# Designing a minibinder against acylphosphatase

This site on acylphosphatase from leotiomyceta poses a mixed chemical problem: positively charged helical side chains lie alongside exposed loop backbone and an aromatic residue at the end of the chain. A binder has to accommodate charged, polar and nonpolar groups within one surface.

Target sequence: MSAKRIQYKVEGRVQGVNFRSFTQKTARSLGVTGFVTNASDGSVQGEAQATDDKLNDFVHHLHKGPPASSVSKVDHSDIATKPDESGFSVRY

Starting minibinder, 91 residues: SLVEALEKLLAFLENFTGSASSAQLRYHHSVRNEAQRLASELGNEELEEDIVEVLDSVDDFVERAMYSFSPAEVEENKARLRELIEEVKAQ

In silico complex, binder last:
């Protein structure tokens, strides 16, 4: 199974609730590489790369979010993969 | 060093009353970014994740406090930073 890469956007009450830390921990436990950041429009955004099955699990967790969050919408779309990516980072 | 960066964040909170100048915020963000970078260089994912969790909490608190300041939340974040500093020193 080949790697797939998505860009994602999480909307709702998702900033100020440790969403970035939650996302990094989730990604690393699933073997997903990429990054997460807070965007100026109040959303949490980023990119994620893994097999399709792992990305589906990752997106499922984004719909849940951490306990203090209230996720209203998760959008994602396919983008070009990146070679030689390791780890999952929080970008400030 | 990472300990020094975390201590600077703690010092920022010790004097923070819910407002800061643009220069003070830029300094704070610069120190936070340095702490995150140094944490990523530790080679210890569990500790890095603990550090990121605390940095995330402090960052979120400082942004919220300019609209709704809570002395109790200041003390909570200071306590988390102190505990984290001791954990990093034990490495």
């Amino acid at each position: 199974m080949s790697a797939k890469r998505i860009q994602y956007k999480v909307e709702g009450r998702v900033q100020g609730v440790n969403f970035r830390s939650f996302t990094q921990k989730t990604a690393r436990s699933l073997g997903v590489t990429g990054f997460v950041t807070n965007a100026s429009d109040g959303s949490v955004q980023g990119e994620a790369q893994a097999t399709d099955d792992k990305l589906n699990d990752f997106v499922h967790h984004l719909h849940k979010g951490p306990p203090a969050s209230s996720v209203s919408k998760v959008d994602h779309s396919d983008i070009a993969t990146k070679p030689d990516e390791s780890g999952f980072s929080v970008r400030y | 060093s990472l300990v020094e960066a975390l201590e600077k964040l703690l010092a920022f909170l010790e004097n923070f009353t819910g407002s800061a100048s643009s220069a003070q915020l830029r300094y704070h963000h610069s120190v936070r970014n340095e702490a995150q970078r140094l944490a990523s260089e530790l080679g210890n994912e569990e500790l890095e994740e603990d550090i990121v969790e605390v940095l995330d909490s402090v960052d979120d608190f400082v942004e919220r406090a300019m609209y709704s300041f809570s002395p109790a939340e200041v003390e909570e974040n200071k306590a988390r930073l102190r505990e984290l500093i001791e954990e990093v020193k034990a490495q």

All structures and binding effects described here are computed, and none is measured.

In the starting model, binder helix 3 presents acidic side chains to target R20, K25 and R28, while helix 2 rests against target Y92. Each candidate makes substitutions in the current lead, the best binder so far, and is compared with it. Residues belong to the binder unless marked as the target's.

## A to I at position 35

Substituting A to I at position 35 gives a predicted gain. Neither side chain at this helix 2 position keeps a steady contact with the target, so the interface does not explain the result. The larger isoleucine may improve packing within the binder. This candidate becomes the current lead.

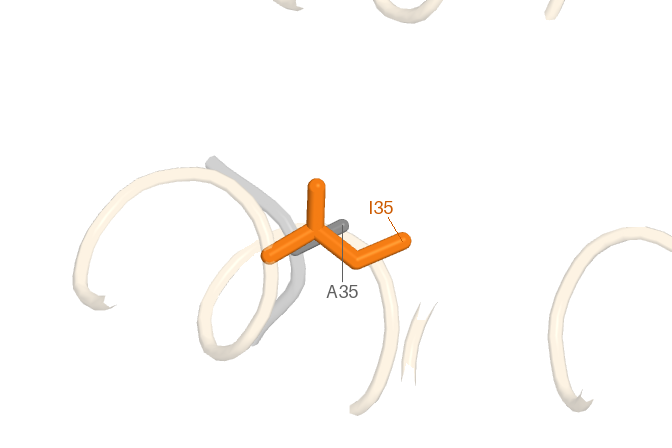
A to I at position 35, with the old side chain gray and the new one orange; target residues, blue in close-ups, are too distant to appear. Throughout, dashed lines are the polar contacts of just the one model drawn; some don't hold up in repeat predictions, and the text doesn't count them.

## D to N at position 59

Changing D to N at position 59 is predicted to be harmful. On helix 3, D59 forms a salt bridge with target R20 and lies against target Y92. Asparagine has a similar shape but no charge, suggesting that negative charge is useful here. N59 cannot be placed reliably, however, so that explanation is tentative. D59 stays.

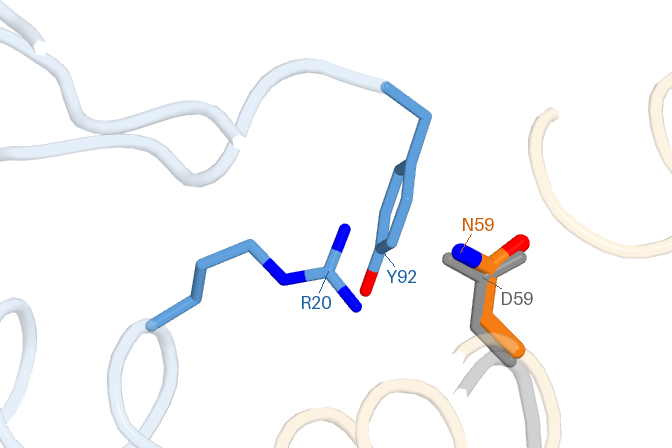
D to N at position 59, with target R20 and Y92.

## N to I at position 33 and E to D at position 48

With N to I at position 33 and E to D at position 48, predicted binding is reduced. On helix 2, N33 only grazes target Y92, and I33 makes no lasting contact. On helix 3, the shorter D48 preserves the salt bridge to target R28. New contacts even appear, from V52 to target Q24 and D56 to target Y92, leaving the loss without a clear cause. Neither substitution is kept.

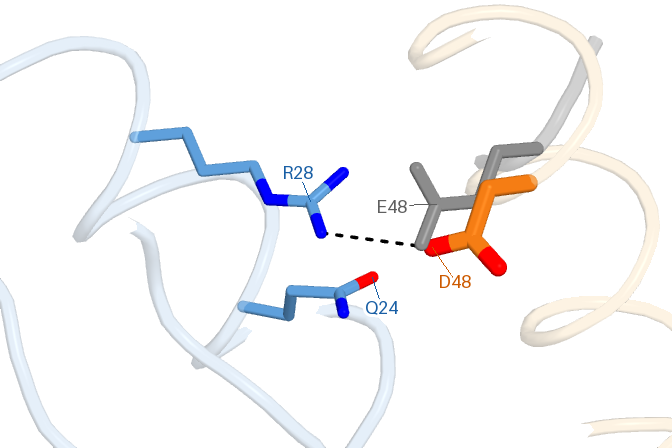
E to D at position 48, with target Q24 and R28.

## D to E at position 59

The substitution D to E at position 59 leaves predicted binding essentially unchanged. E59 still touches target Y92 but gives up the salt bridge to target R20. E63 takes over that pairing and hydrogen bonds to target N38, while E45 loses its salt bridge to target R28 and R64 its hydrogen bond to target G16. These shifts may roughly cancel. The current lead retains D59.

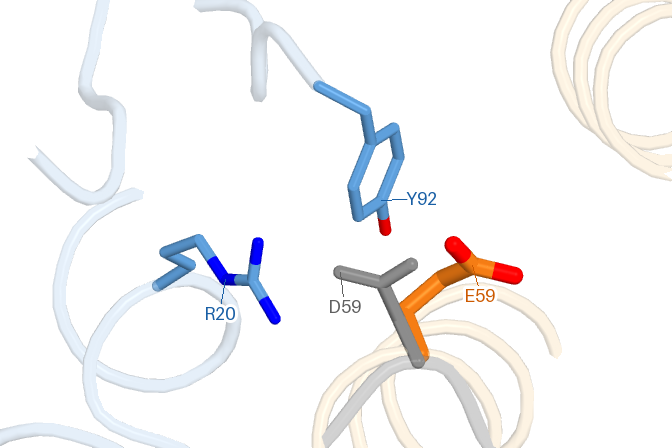
D to E at position 59, beside target R20 and Y92.

## E to W at position 45

Changing E to W at position 45 is expected to hurt. E45, on helix 3, lies against target R28 and pairs with its charge, whereas tryptophan only brushes it. The large neutral ring apparently offers too little to replace the salt bridge, and E45 remains.

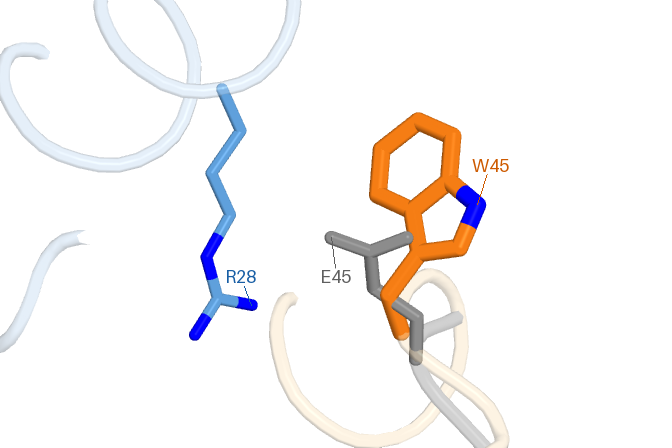
E to W at position 45, with target R28.

## R to L at position 32

R to L at position 32 brings a large predicted gain. Both side chains reach from helix 2 to target Y92, but with leucine present, H29 and N33 also settle against that tyrosine. V52 meets target Q24, while contacts from Q36 to target Y92 and R64 to target G16 disappear.

A compact nonpolar side chain plausibly suits the tyrosine ring better, and removing a positive charge may ease the approach to a basic surface. L32 is carried forward.

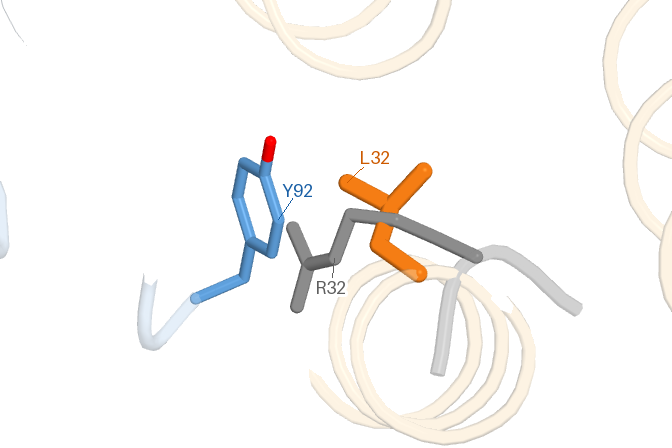
R to L at position 32, with target Y92.

## D to P at position 56 and D to I at position 60

The candidate combining D to P at position 56 and D to I at position 60 is predicted to bind much more weakly. Both helix 3 aspartates form salt bridges with target R20. They also hydrogen bond to the target backbone, D56 at S21 and D60 at G16 and N18.

The replacements offer only packing, P56 against target S21 and Y92, and I60 against target N18. Losing the polar network is a likely cause, and proline may also distort the helix, but the effects cannot be separated. Both aspartates stay.

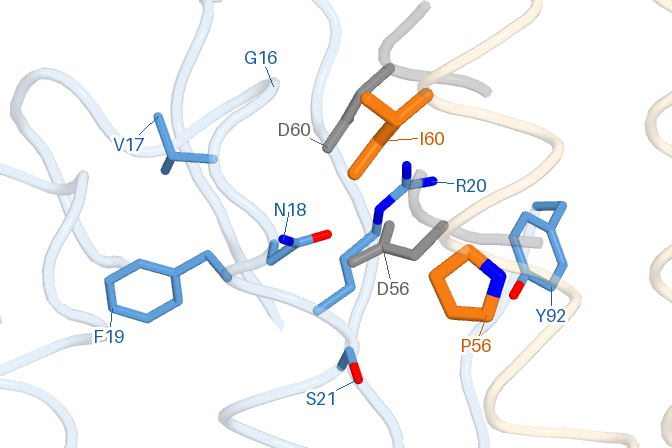
D to P at position 56 and D to I at position 60, with target residues including G16, N18, R20, S21 and Y92.

## L to K at position 25 and V to F at position 74

Together, L to K at position 25 and V to F at position 74 are predicted to be helpful. These positions, on helices 2 and 4 respectively, have no persistent target contact before or after. R64 regains its hydrogen bond to the backbone of target G16, while S57 loses its bond to target N18. This exchange does not clearly account for the gain, which may arise within the binder. Both substitutions join the current lead.

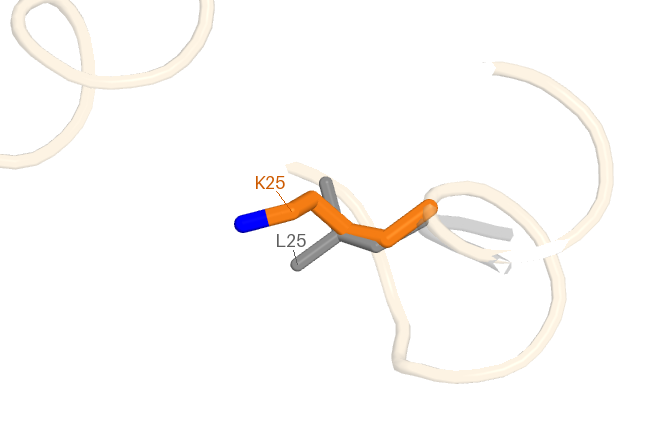
L to K at position 25, with no target residue near enough to show.

## D to F at position 59 and D to E at position 60

A large predicted loss follows D to F at position 59 with D to E at position 60. F59 still lies against target R20 and Y92 but cannot form a salt bridge. E60 keeps its links to target R20 and G16, yet loses the hydrogen bond to the backbone of target N18.

Nearby, D56 stops packing against target N18 and S21, and R64 releases target G16. Less charge and more bulk may disrupt the fit around target R20, though neither substitution can be blamed alone. The pair is dropped.

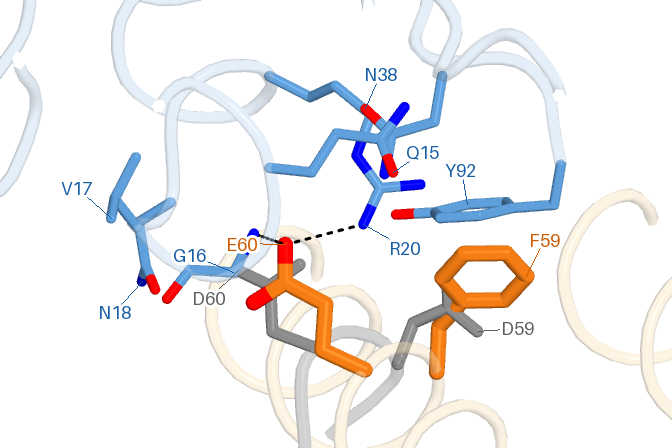
D to F at position 59 and D to E at position 60, with target residues including G16, N18, R20 and Y92.

## E to W at position 49 and D to H at position 56

Predicted binding is sharply reduced by E to W at position 49 with D to H at position 56. On helix 3, W49 keeps the glutamate's contacts with target K25 and R28 and adds target Q24. H56 hydrogen bonds to target Q24 and Y92, but lacks the aspartate's salt bridge to target R20 and its bond to the backbone of target S21. The new contacts apparently cannot make up for removing acids from a positively charged site. The current lead stands.

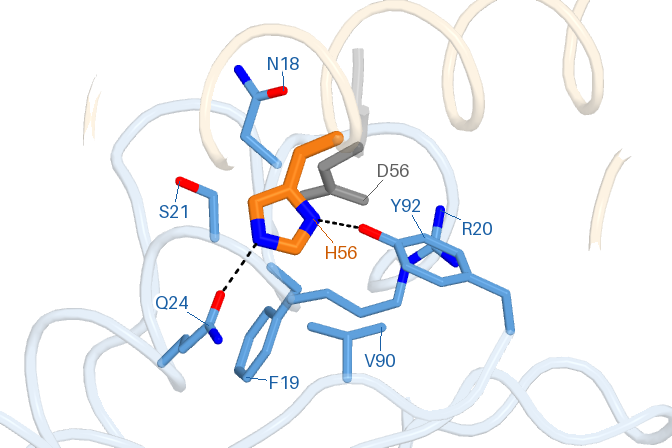
D to H at position 56, with target residues including R20, S21, Q24, V90 and Y92.

## H to F at position 28 and Q to A at position 36

H to F at position 28 and Q to A at position 36 are jointly expected to help. Both lie on helix 2, where position 28 has no stable target contact in either form. Q36 touches target S89 and V90 and hydrogen bonds to the latter's backbone, whereas A36 only skims target V90 and Y92.

Meanwhile, V52 gains contact with target V90 and D56 hydrogen bonds to target Y92, although E48 and D56 lose some packing. Alanine may allow a better seating, or phenylalanine may stabilize the binder. Their separate contributions are unknown, and both are carried forward.

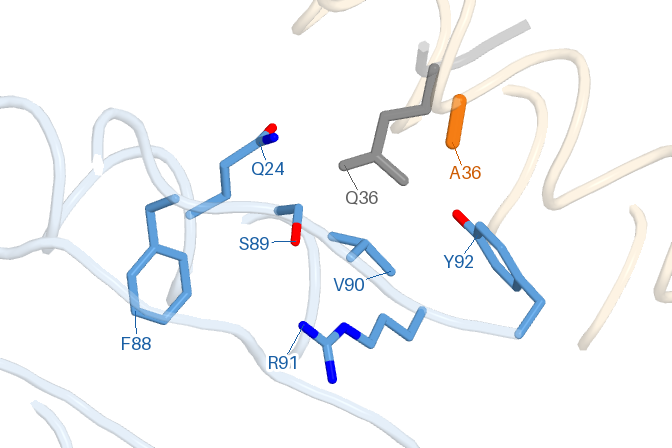
Q to A at position 36, with target residues including S89, V90 and Y92.

## S to R at position 68

S to R at position 68 is predicted to be harmless but brings no gain. Neither residue at this loop position engages the target steadily, which probably explains why the added size and charge matter little. The current lead keeps S68.

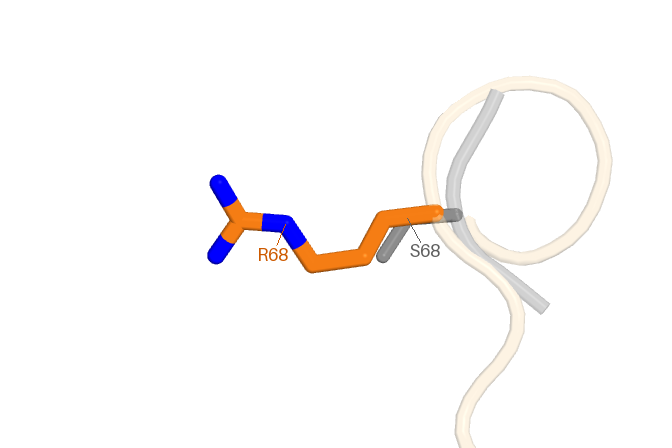
S to R at position 68, with no target residue close enough to draw.

## L to F at position 32

With L to F at position 32, the candidate is predicted to bind more weakly. Phenylalanine meets target Y92 as leucine does, and E45, D56 and D59 gain packing elsewhere, so the contacts give no evident reason for the loss. The rigid, larger ring may simply fit less well. L32 is retained.

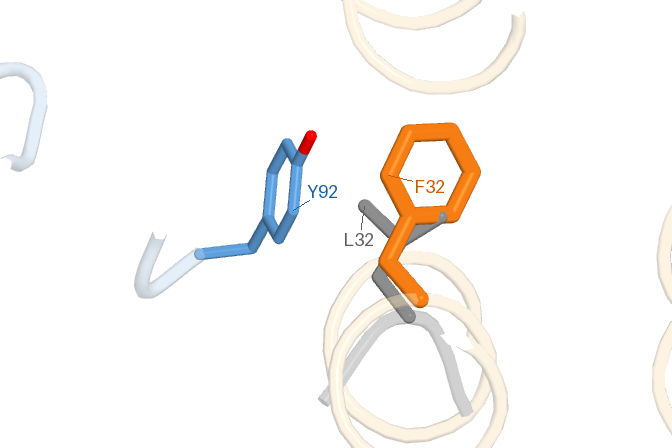
L to F at position 32, with target Y92.

## N to L at position 33 and L to Y at position 55

Combining N to L at position 33 with L to Y at position 55 is predicted to be very harmful. Both positions, on helices 2 and 3, remain against target Y92, but L33 cannot reproduce the asparagine's hydrogen bond to its backbone. D56 and D59 also lose their contacts with that tyrosine. Despite gains elsewhere, the lost polar group, the added bulk or both seem to upset this region. Neither substitution is adopted.

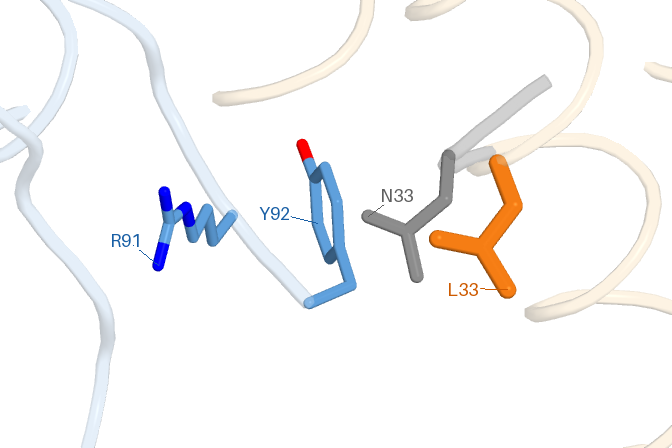
N to L at position 33, with target R91 and Y92.

## L to R at position 32 and E to N at position 49

L to R at position 32 with E to N at position 49 produces a large predicted loss. R32 still touches target Y92, but H29 and N33 let go of it, reversing what the earlier move to leucine achieved. N49 remains against target K25, while its link to target R28 changes from a salt bridge to a hydrogen bond, and E45 pairs with that arginine instead. The earlier result suggests that R32 bears some of the cost, but the share from N49 is unknown. L32 and E49 stay.

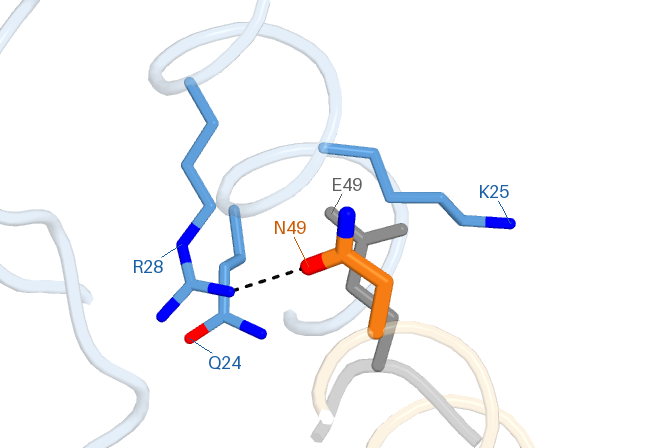
E to N at position 49, with target Q24, K25 and R28.

## D to R at position 56

Changing D to R at position 56 is expected to hurt greatly. D56 pairs with target R20 and hydrogen bonds to target Y92 and the backbone of target S21. The modelled placement of R56 is too uncertain to describe, but a long, positive side chain would plausibly repel target R20 and crowd the site. D56 is kept.

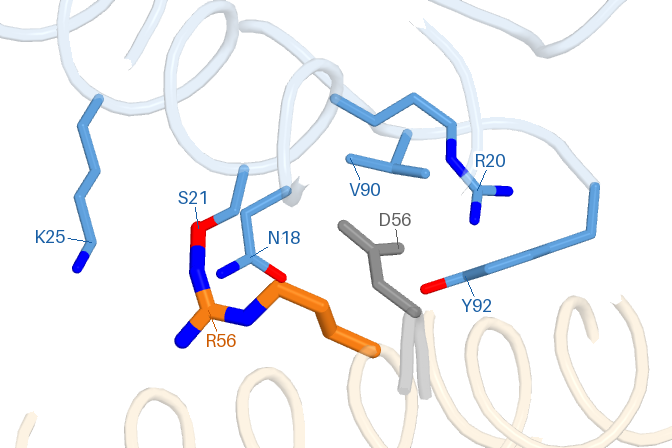
D to R at position 56, with target residues including R20, S21, K25 and Y92.

## The resulting design

The best design overall carries L to K at position 25, H to F at 28, R to L at 32, A to I at 35, Q to A at 36 and V to F at 74. It is predicted to bind much more tightly than the start, and its interface is modelled with confidence.

Final sequence: SLVEALEKLLAFLENFTGSASSAQKRYFHSVLNEIARLASELGNEELEEDIVEVLDSVDDFVERAMYSFSPAEFEENKARLRELIEEVKAQ

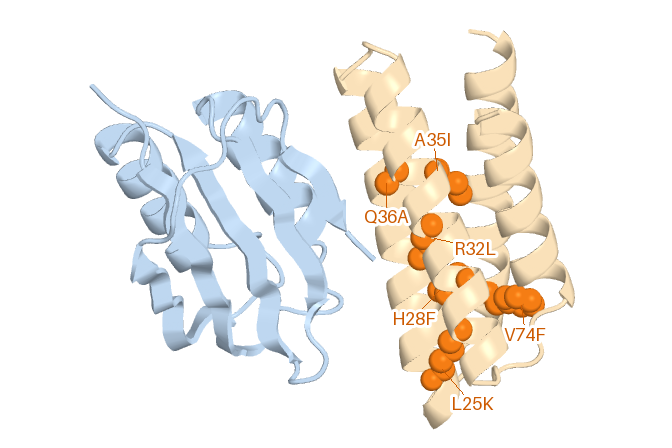
The whole final complex, with the target pale blue, the binder pale orange and side chains that differ from the start as orange spheres.

## What this target wants from a binder

The predictions favor an acidic face on helix 3. D56, D59 and D60 gather around target R20, with D56 also reaching the backbone of target S21. E53 pairs with target K25, and E48 and E49 with target R28. Glutamate is tolerated at position 59 and preferred over tryptophan at 45.

Around target Y92, they favor a medium-sized aliphatic side chain at position 32, where leucine outperforms both arginine and phenylalanine. H29, L55 and the hydrogen-bonding N33 complete this patch, and V52 covers target Q24 and V90. Away from direct contact, I35 is favored, while binder K25 with F74, and F28 with A36, are supported only as pairs.

The predictions argue against arginine at position 32 or 56, against trading the acids near target R20 for neutral or bulky groups, and against the tested combinations that make position 33 nonpolar. Extra packing is not expected to help when it comes at the cost of these charge pairs and hydrogen bonds.